# Nanobody substitutions against a RinA family regulator

The target is a bacterial phage transcriptional regulator of the RinA family.

Target sequence: MKEYWDQAQRLRRRIDRKIHEIRVLRQRAEGMNGSGINDMPRTVSPDRSKMEGTVFRIMALEQEIQETQREYDALLADMEARIKAVDDADCCDLLSKRYLEFKSWNMIAADFGYSVQHIYRLRDKAVQKLRADESS

Starting nanobody, numbered sequentially along the chain: QLQLVESGGGLVQAGGSMRLSCAASGSISDDTMGWHRQAPGKQRELVAAITGGTTPYDDSVKGRFTISRDNTKNTVYLQMNSLKVEDTAVYYCARLVWVGDWVNLYWGQGTQVTVSS

Computed backbone of the complex, before any changes:
């Protein structure tokens, strides 16, 4: 349950960290010369070795983002299909909010208009239905 | 529509030379361009890039490969000298485009380079 169903959020966080690293690398390159990575005017003797490493890292990060994004999209499609196979509408809605929309249990309780204790009971029912599907 | 079309691949003997070309739709003068390669069973890896006046290379190809571009033809080149069997791979042209804070990486379809001993 936890490893498979939490994987999408882990992949999303991994993508977001790499996007943030690209922004930091770009800002460093721009701050050093007042120019972007594609625009290198020579106002001070630049460190070509540092700029070369920055270009390589940005291209590698963007490639990694693309690869992880494909994995993330495939996982979301598989999770959505498993959720739709659950034959209880409230369980499907709860699972979608938790695992496709990344809402906390408190946010889900607010959305349903239920107590948190009621949401935990609905969660337990939903988990049981998912396990029955997987391990017949 | 950002399209990239590679050409120039083929079969070559070890120690030989080959030049790859990548024609781009639209101007490439403000972009970072690169060549990646993917050997069978391996991950695609960046071997050379060009941005402004900077041309970084992977250590495995330094001194043997030269990346260049002709902005009037919107074409980037990879001159590969002293080729080794280990250079056998599908070579992909890549284009990194910045639009504001947004970055996109575009790929060509690839061209096969085979180095025989």
């Amino acid at each position: 349950m936890k490893e498979y169903w939490d994987q999408a959020q882990r992949l999303r966080r991994r993508i977001d960290r790499k996007i943030h690293e690209i922004r930091v690398l770009r800002q460093r390159a721009e701050g050093m010369n007042g120019s972007g990575i594609n625009d290198m005017p020579r106002t001070v003797s630049p460190d070509r070795s540092k700029m070369e490493g920055t270009v390589f890292r940005i291209m590698a990060l963007e490639q990694e983002i693309q690869e992880t994004q494909r994995e993330y999209d495939a996982l979301l499609a598989d999770m959505e299909a498993r959720i739709k196979a659950v034959d209880d509408a409230d369980c499907c809605d709860l699972l979608s909010k938790r695992y496709l929309e990344f809402k906390s249990w408190n946010m889900i309780a607010a959305d349903f208009g239920y107590s948190v204790q009621h949401i935990y009971r609905l969660r337990d029912k939903a988990v049981q239905k998912l396990r029955a599907d997987e391990s017949s | 529509q950002l399209q990239l079309v590679e050409s120039g691949g083929g079969l070559v003997q070890a120690g030989g030379s080959m030049r790859l070309s990548c024609a781009a739709s639209g101007s490439i003068s403000d972009d970072t361009m690169g060549w990646h390669r993917q050997a069978p069973g391996k991950q695609r890896e960046l071997v050379a890039a060009i941005t402004g006046g900077t041309t970084p290379y992977d250590d495995s190809v330094k001194g043997r490969f030269t990346i260049s571009r002709d902005n009037t033809k919107n074409t980037v080149y990879l001159q590969m000298n002293s080729l080794k069997v280990e250079d056998t791979a599908v070579y992909y042209c890549a284009r990194l485009v910045w639009v504001g804070d947004w970055v996109n990486l575009y790929w060509g379809q690839g061209t096969q380079v085979t180095v025989s001993s």

All structures and effects on binding described here are computed predictions, not measurements.

## 1. W98->S

Should we worry that W98->S in the binder's CDR3 might wreck binding?

No, predicted binding is about the same. W98 lies against target I22, R26, I37 and I58, whereas serine only grazes R26. Binder V103 picks up a contact with target R26, which may offset part of the loss. The starting design remains the reference, the best so far and the basis for the next candidate.

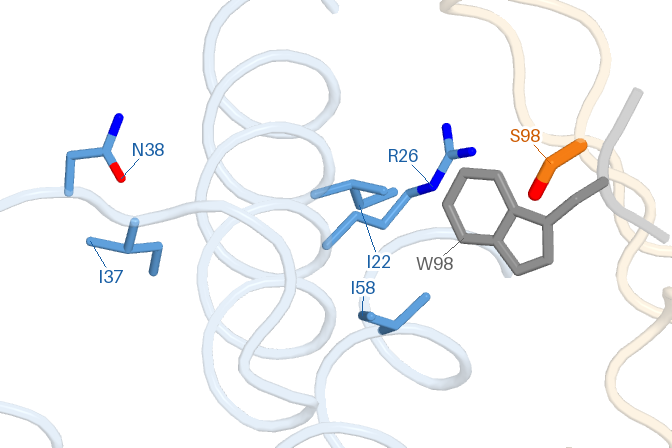
W98->S near target I22, R26, I37 and I58, with the old side chain gray, the new one orange and target residues blue. Dashes in these pictures mark polar contacts in a single prediction; the discussion ignores those that don't recur across predictions.

## 2. T51->L and P56->G

Is binding gained or reduced with T51->L and P56->G in CDR2?

Gained, according to the prediction. T51 hydrogen-bonds to target N38 and touches V55, while leucine rests against R26, V55 and I58. Glycine gives up most of the proline's contact with target E52, V55 and F56.

The binder shifts, so that its T32 hydrogen-bonds to target E62 and its D30 backbone to target R26, while some other contacts lapse. A larger nonpolar group at 51 and less bulk at 56 may seat it better, though neither can be credited alone. This candidate becomes the reference.

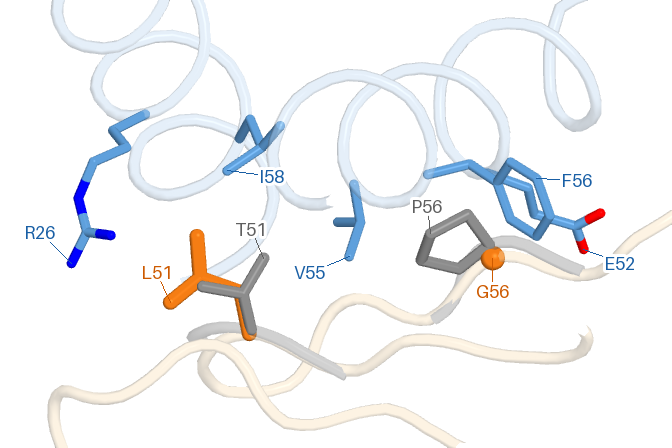
T51->L and P56->G near target R26, E52, V55, F56 and I58, with the old binder laid onto the new pose.

## 3. L51->E and G53->H

Do L51->E and G53->H in CDR2 reduce the binder's affinity for the target?

No, predicted affinity holds steady. Glutamate trades leucine's packing for a salt bridge with target R26, but also sits near the negative charge of target E62, so gains and costs may cancel. G53 only brushes target N33, and histidine finds no lasting partner. Neither substitution is kept.

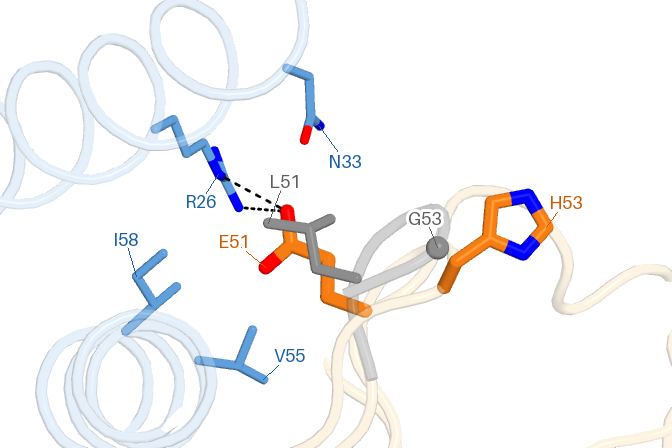
L51->E and G53->H with target R26, N33, V55 and I58.

## 4. I50->V

Is there reason to fear that I50->V in CDR2 harms binding?

No, it is predicted to leave binding alone. Isoleucine and valine both merely skim target V55, so the missing methyl group probably does little at the interface. The reference keeps I50.

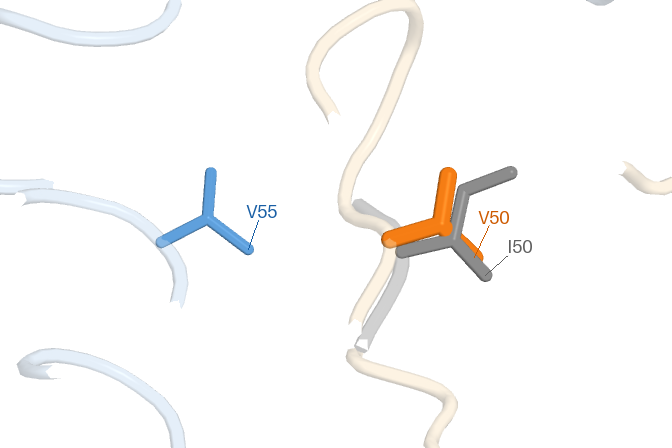
I50->V beside target V55.

## 5. G34->I

Does binding rise or fall with G34->I in CDR1?

It is predicted to fall sharply. Isoleucine presses on target M59, which glycine hardly reaches. However, binder H36 loses its contact with target M59 and its hydrogen bond to Q63, and binder L105 comes off target Q66. Despite new contacts elsewhere, the branched side chain seems to disturb a close fit. G34 stays.

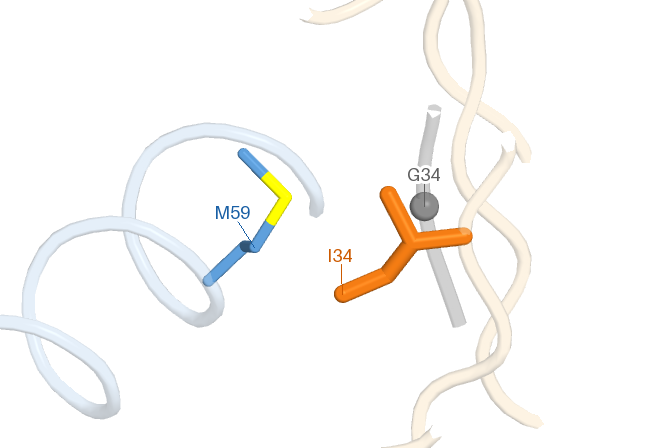
G34->I beside target M59.

## 6. W102->R

Does W102->R in CDR3 lower affinity?

No, computed affinity increases. Tryptophan lies against target Q69 and Y72. Arginine keeps the Q69 contact and forms a salt bridge with target D73, suggesting that a complementary charge is worth more here than an aromatic surface. R102 joins the reference.

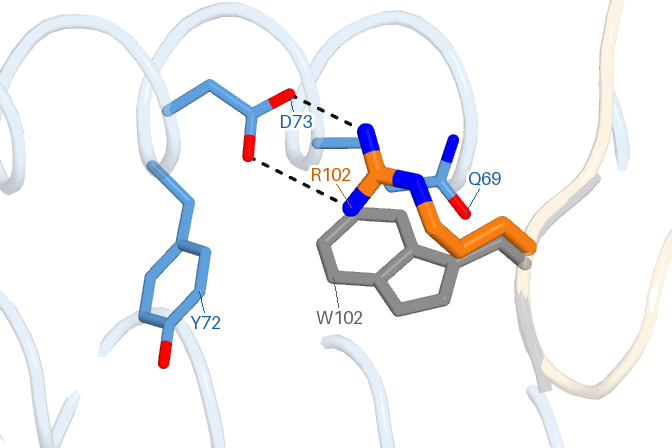
W102->R with target Q69, Y72 and D73.

## 7. Y57->F and L105->Y

Should we be concerned about pairing Y57->F in CDR2 with L105->Y in CDR3?

Yes, binding is predicted to worsen. Either ring at 57 only grazes target F56. At 105, tyrosine extends leucine's contact with target Q66 to Q63, while binder L96 loses its own contact with that residue. The larger ring may crowd its neighbors, but this pair cannot separate the two effects. Both are dropped.

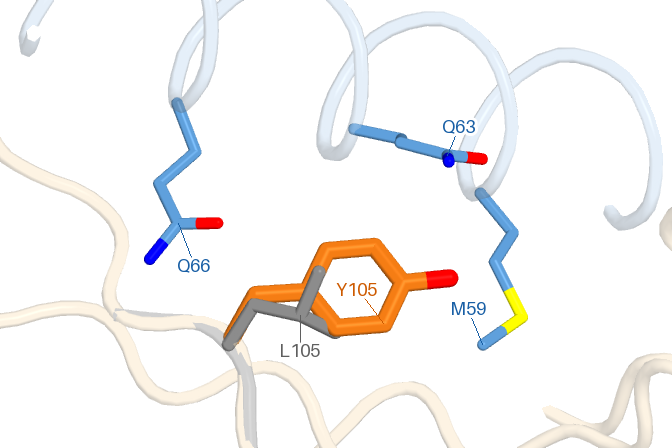
L105->Y with target M59, Q63 and Q66.

## 8. R102->H

Is binding gained or reduced with R102->H?

Reduced, in the prediction. Histidine still touches target Q69, but it is shorter and mostly uncharged, and the salt bridge to target D73 disappears. A restored hydrogen bond from the binder's D101 backbone to target Q69 apparently cannot compensate. This supports a role for the charge pair, and R102 stays.

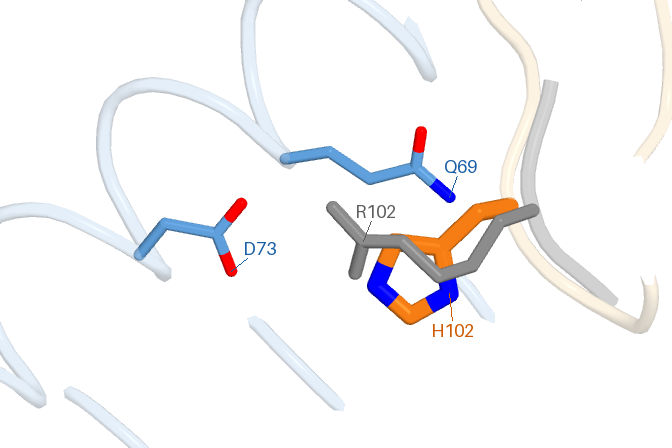
R102->H with target Q69 and D73.

## 9. M33->Q

Does M33->Q in CDR1 weaken the binder's hold on the target?

No, modelled affinity is about level. Both residues have only marginal contact with target M59, which may be why the added polarity matters little. The reference is unchanged.

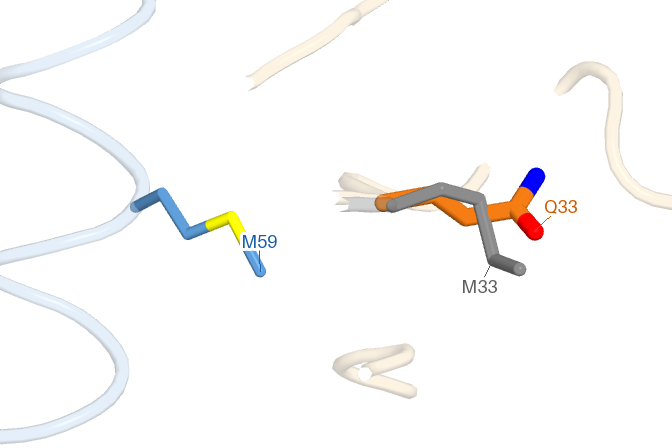
M33->Q beside target M59.

## 10. V97->M

Might V97->M in CDR3 spoil binding?

No, binding is expected to stay much the same. Neither side chain makes a lasting contact with the target, a reminder that a CDR residue need not belong to the interface. V97 is retained.

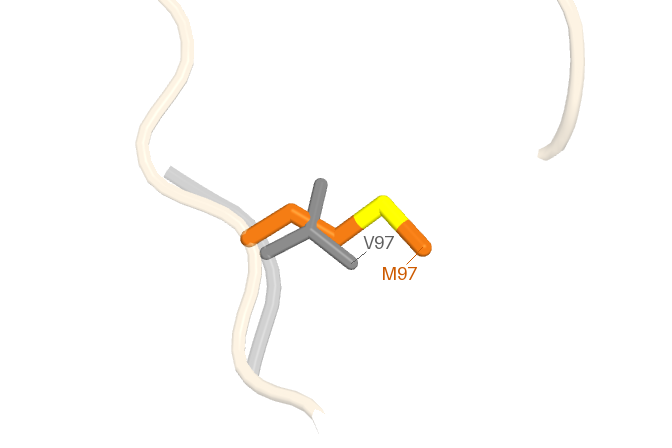
V97->M, with no target residue close enough to be drawn.

## 11. G56->V and V103->Q

Is binding strengthened or weakened by G56->V in CDR2 with V103->Q in CDR3?

Greatly weakened, by prediction. V103 nestles against target E62, I65 and Q66, with a backbone hydrogen bond to Q69. Glutamine exchanges all this for a hydrogen bond to target R26. Valine at 56 meets target E52, V55 and F56, as the starting proline does.

The pose shifts, recovering some starting contacts but breaking the bond between binder T32 and target E62. Bulk at 56, lost nonpolar packing at 103, or both could be responsible. Neither is carried forward.

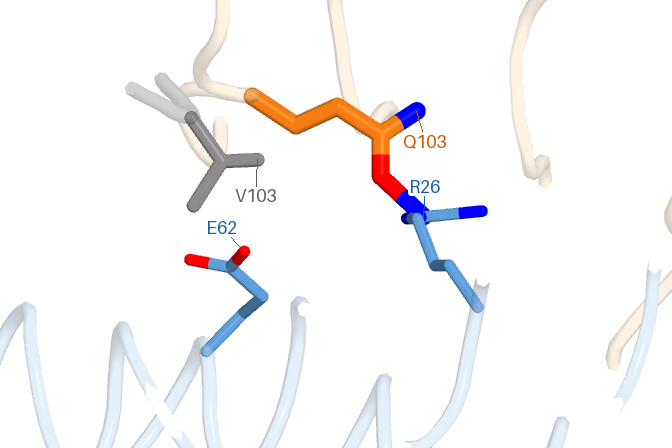
V103->Q with target R26 and E62, the old binder laid onto the new pose.

## 12. L96->H

Does L96->H in CDR3 reduce affinity for the target?

No, affinity is predicted to increase. Leucine touches target M59, E62 and Q63. Histidine keeps the first two contacts and adds a hydrogen bond to E62, while binder L105 takes up target Q63. A ring that both packs and donates a hydrogen bond plausibly suits this partly nonpolar, partly acidic spot. This candidate is the new reference.

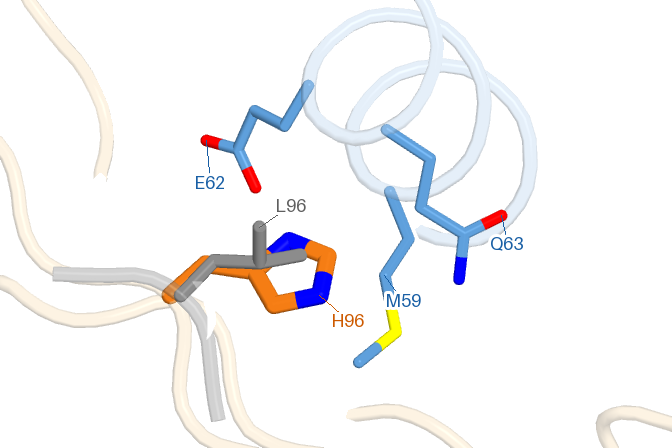
L96->H with target M59, E62 and Q63.

## 13. L105->Y

Should L105->Y on its own worry us?

Yes, predicted binding worsens. Both side chains lie against target Q63 and Q66, so the local contacts do not explain the drop. Farther off, binder A49 loses target V55 and binder W98 loses target I65, hinting that the ring disturbs the wider fit. L105 stays.

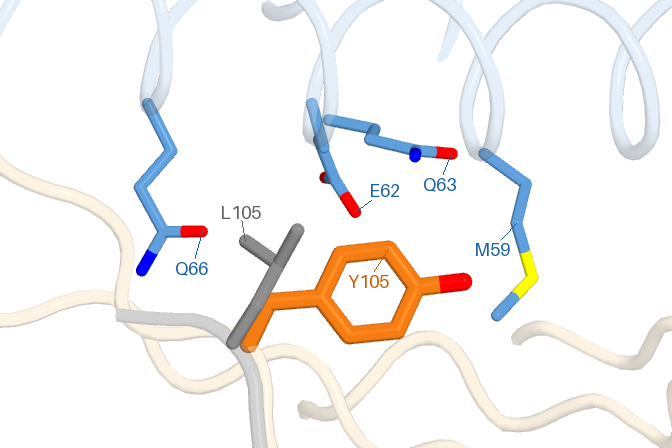
L105->Y with target M59, E62, Q63 and Q66.

## 14. G34->V and L105->D

Is binding gained or lost with G34->V and L105->D?

Computed binding declines. Valine adds packing against target M59, yet binder A49 and L51 both lose target V55. Aspartate keeps leucine's contact with target Q66 but not Q63, and brings a charge with no salt bridge. Crowding at 34 would echo the isoleucine result, though either substitution could contribute. The reference stands.

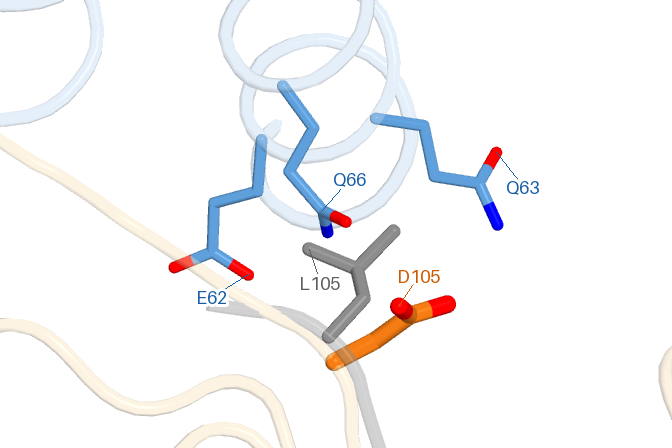
L105->D with target E62, Q63 and Q66.

## 15. H96->S and V103->A

Do H96->S and V103->A lower the binder's affinity?

Yes, affinity is expected to decrease. Serine still hydrogen-bonds to target E62 but no longer reaches M59. Alanine keeps target I65 and the backbone bond to Q69 while losing E62 and Q66. Both smaller side chains give up packing, a likely cause that cannot be assigned to either alone. Neither is kept.

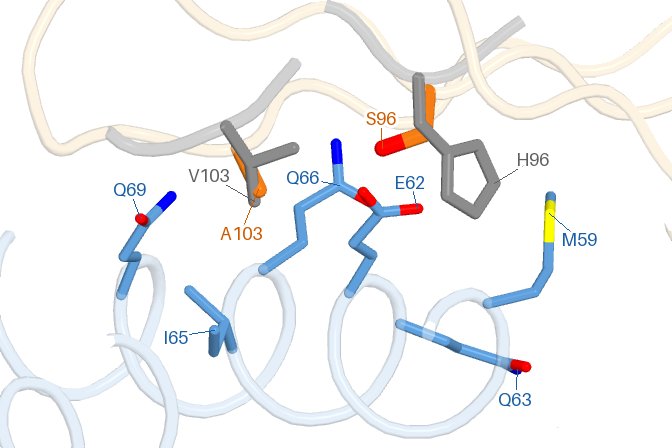
H96->S and V103->A with target M59, E62, I65, Q66 and Q69.

## The best design and what the target wants

Candidate 12 is the best overall, carrying T51->L, P56->G, L96->H and W102->R. Its predicted binding is far better than that of the starting design, and its interface is modelled with moderate confidence.

Final sequence: QLQLVESGGGLVQAGGSMRLSCAASGSISDDTMGWHRQAPGKQRELVAAILGGTTGYDDSVKGRFTISRDNTKNTVYLQMNSLKVEDTAVYYCARHVWVGDRVNLYWGQGTQVTVSS

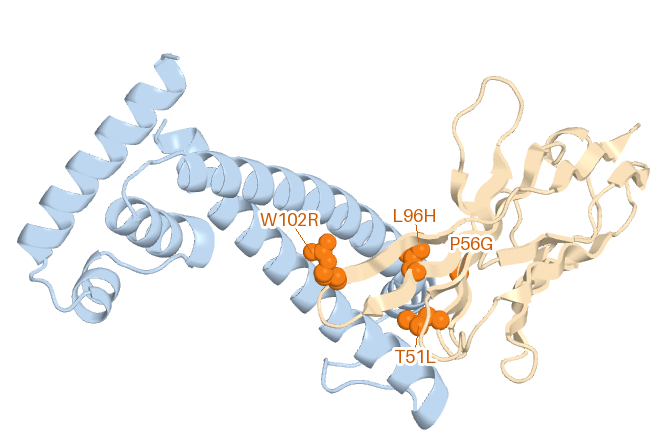
The final complex, with the target pale blue, the binder pale orange and side chains that differ from the start as orange spheres.

The predictions favor a binder that covers the target's nonpolar V55, F56 and M59, here with L46, A49 and L51, and supplies partners for nearby charges. Binder T32, H96 and W98 hydrogen-bond to target E62, while binder D101 and R102 pair with target R12 and D73, respectively.

The clearest preferences are for a side chain that both packs and hydrogen-bonds at binder position 96, and a long, positive one at 102. Leucine at 51 with glycine at 56 is favored as a pair, and the aliphatic V103 and L105 appear to suit the target helix around Q66. The substitutions tried at binder positions 33, 50 and 97 matter little, as does serine at 98, though it is tested only in the starting design.

The predictions argue against branched bulk at binder position 34 and tyrosine at 105. On the weaker evidence of paired substitutions, they also discourage bulk at 56, aspartate at 105, and a smaller or polar side chain at 103.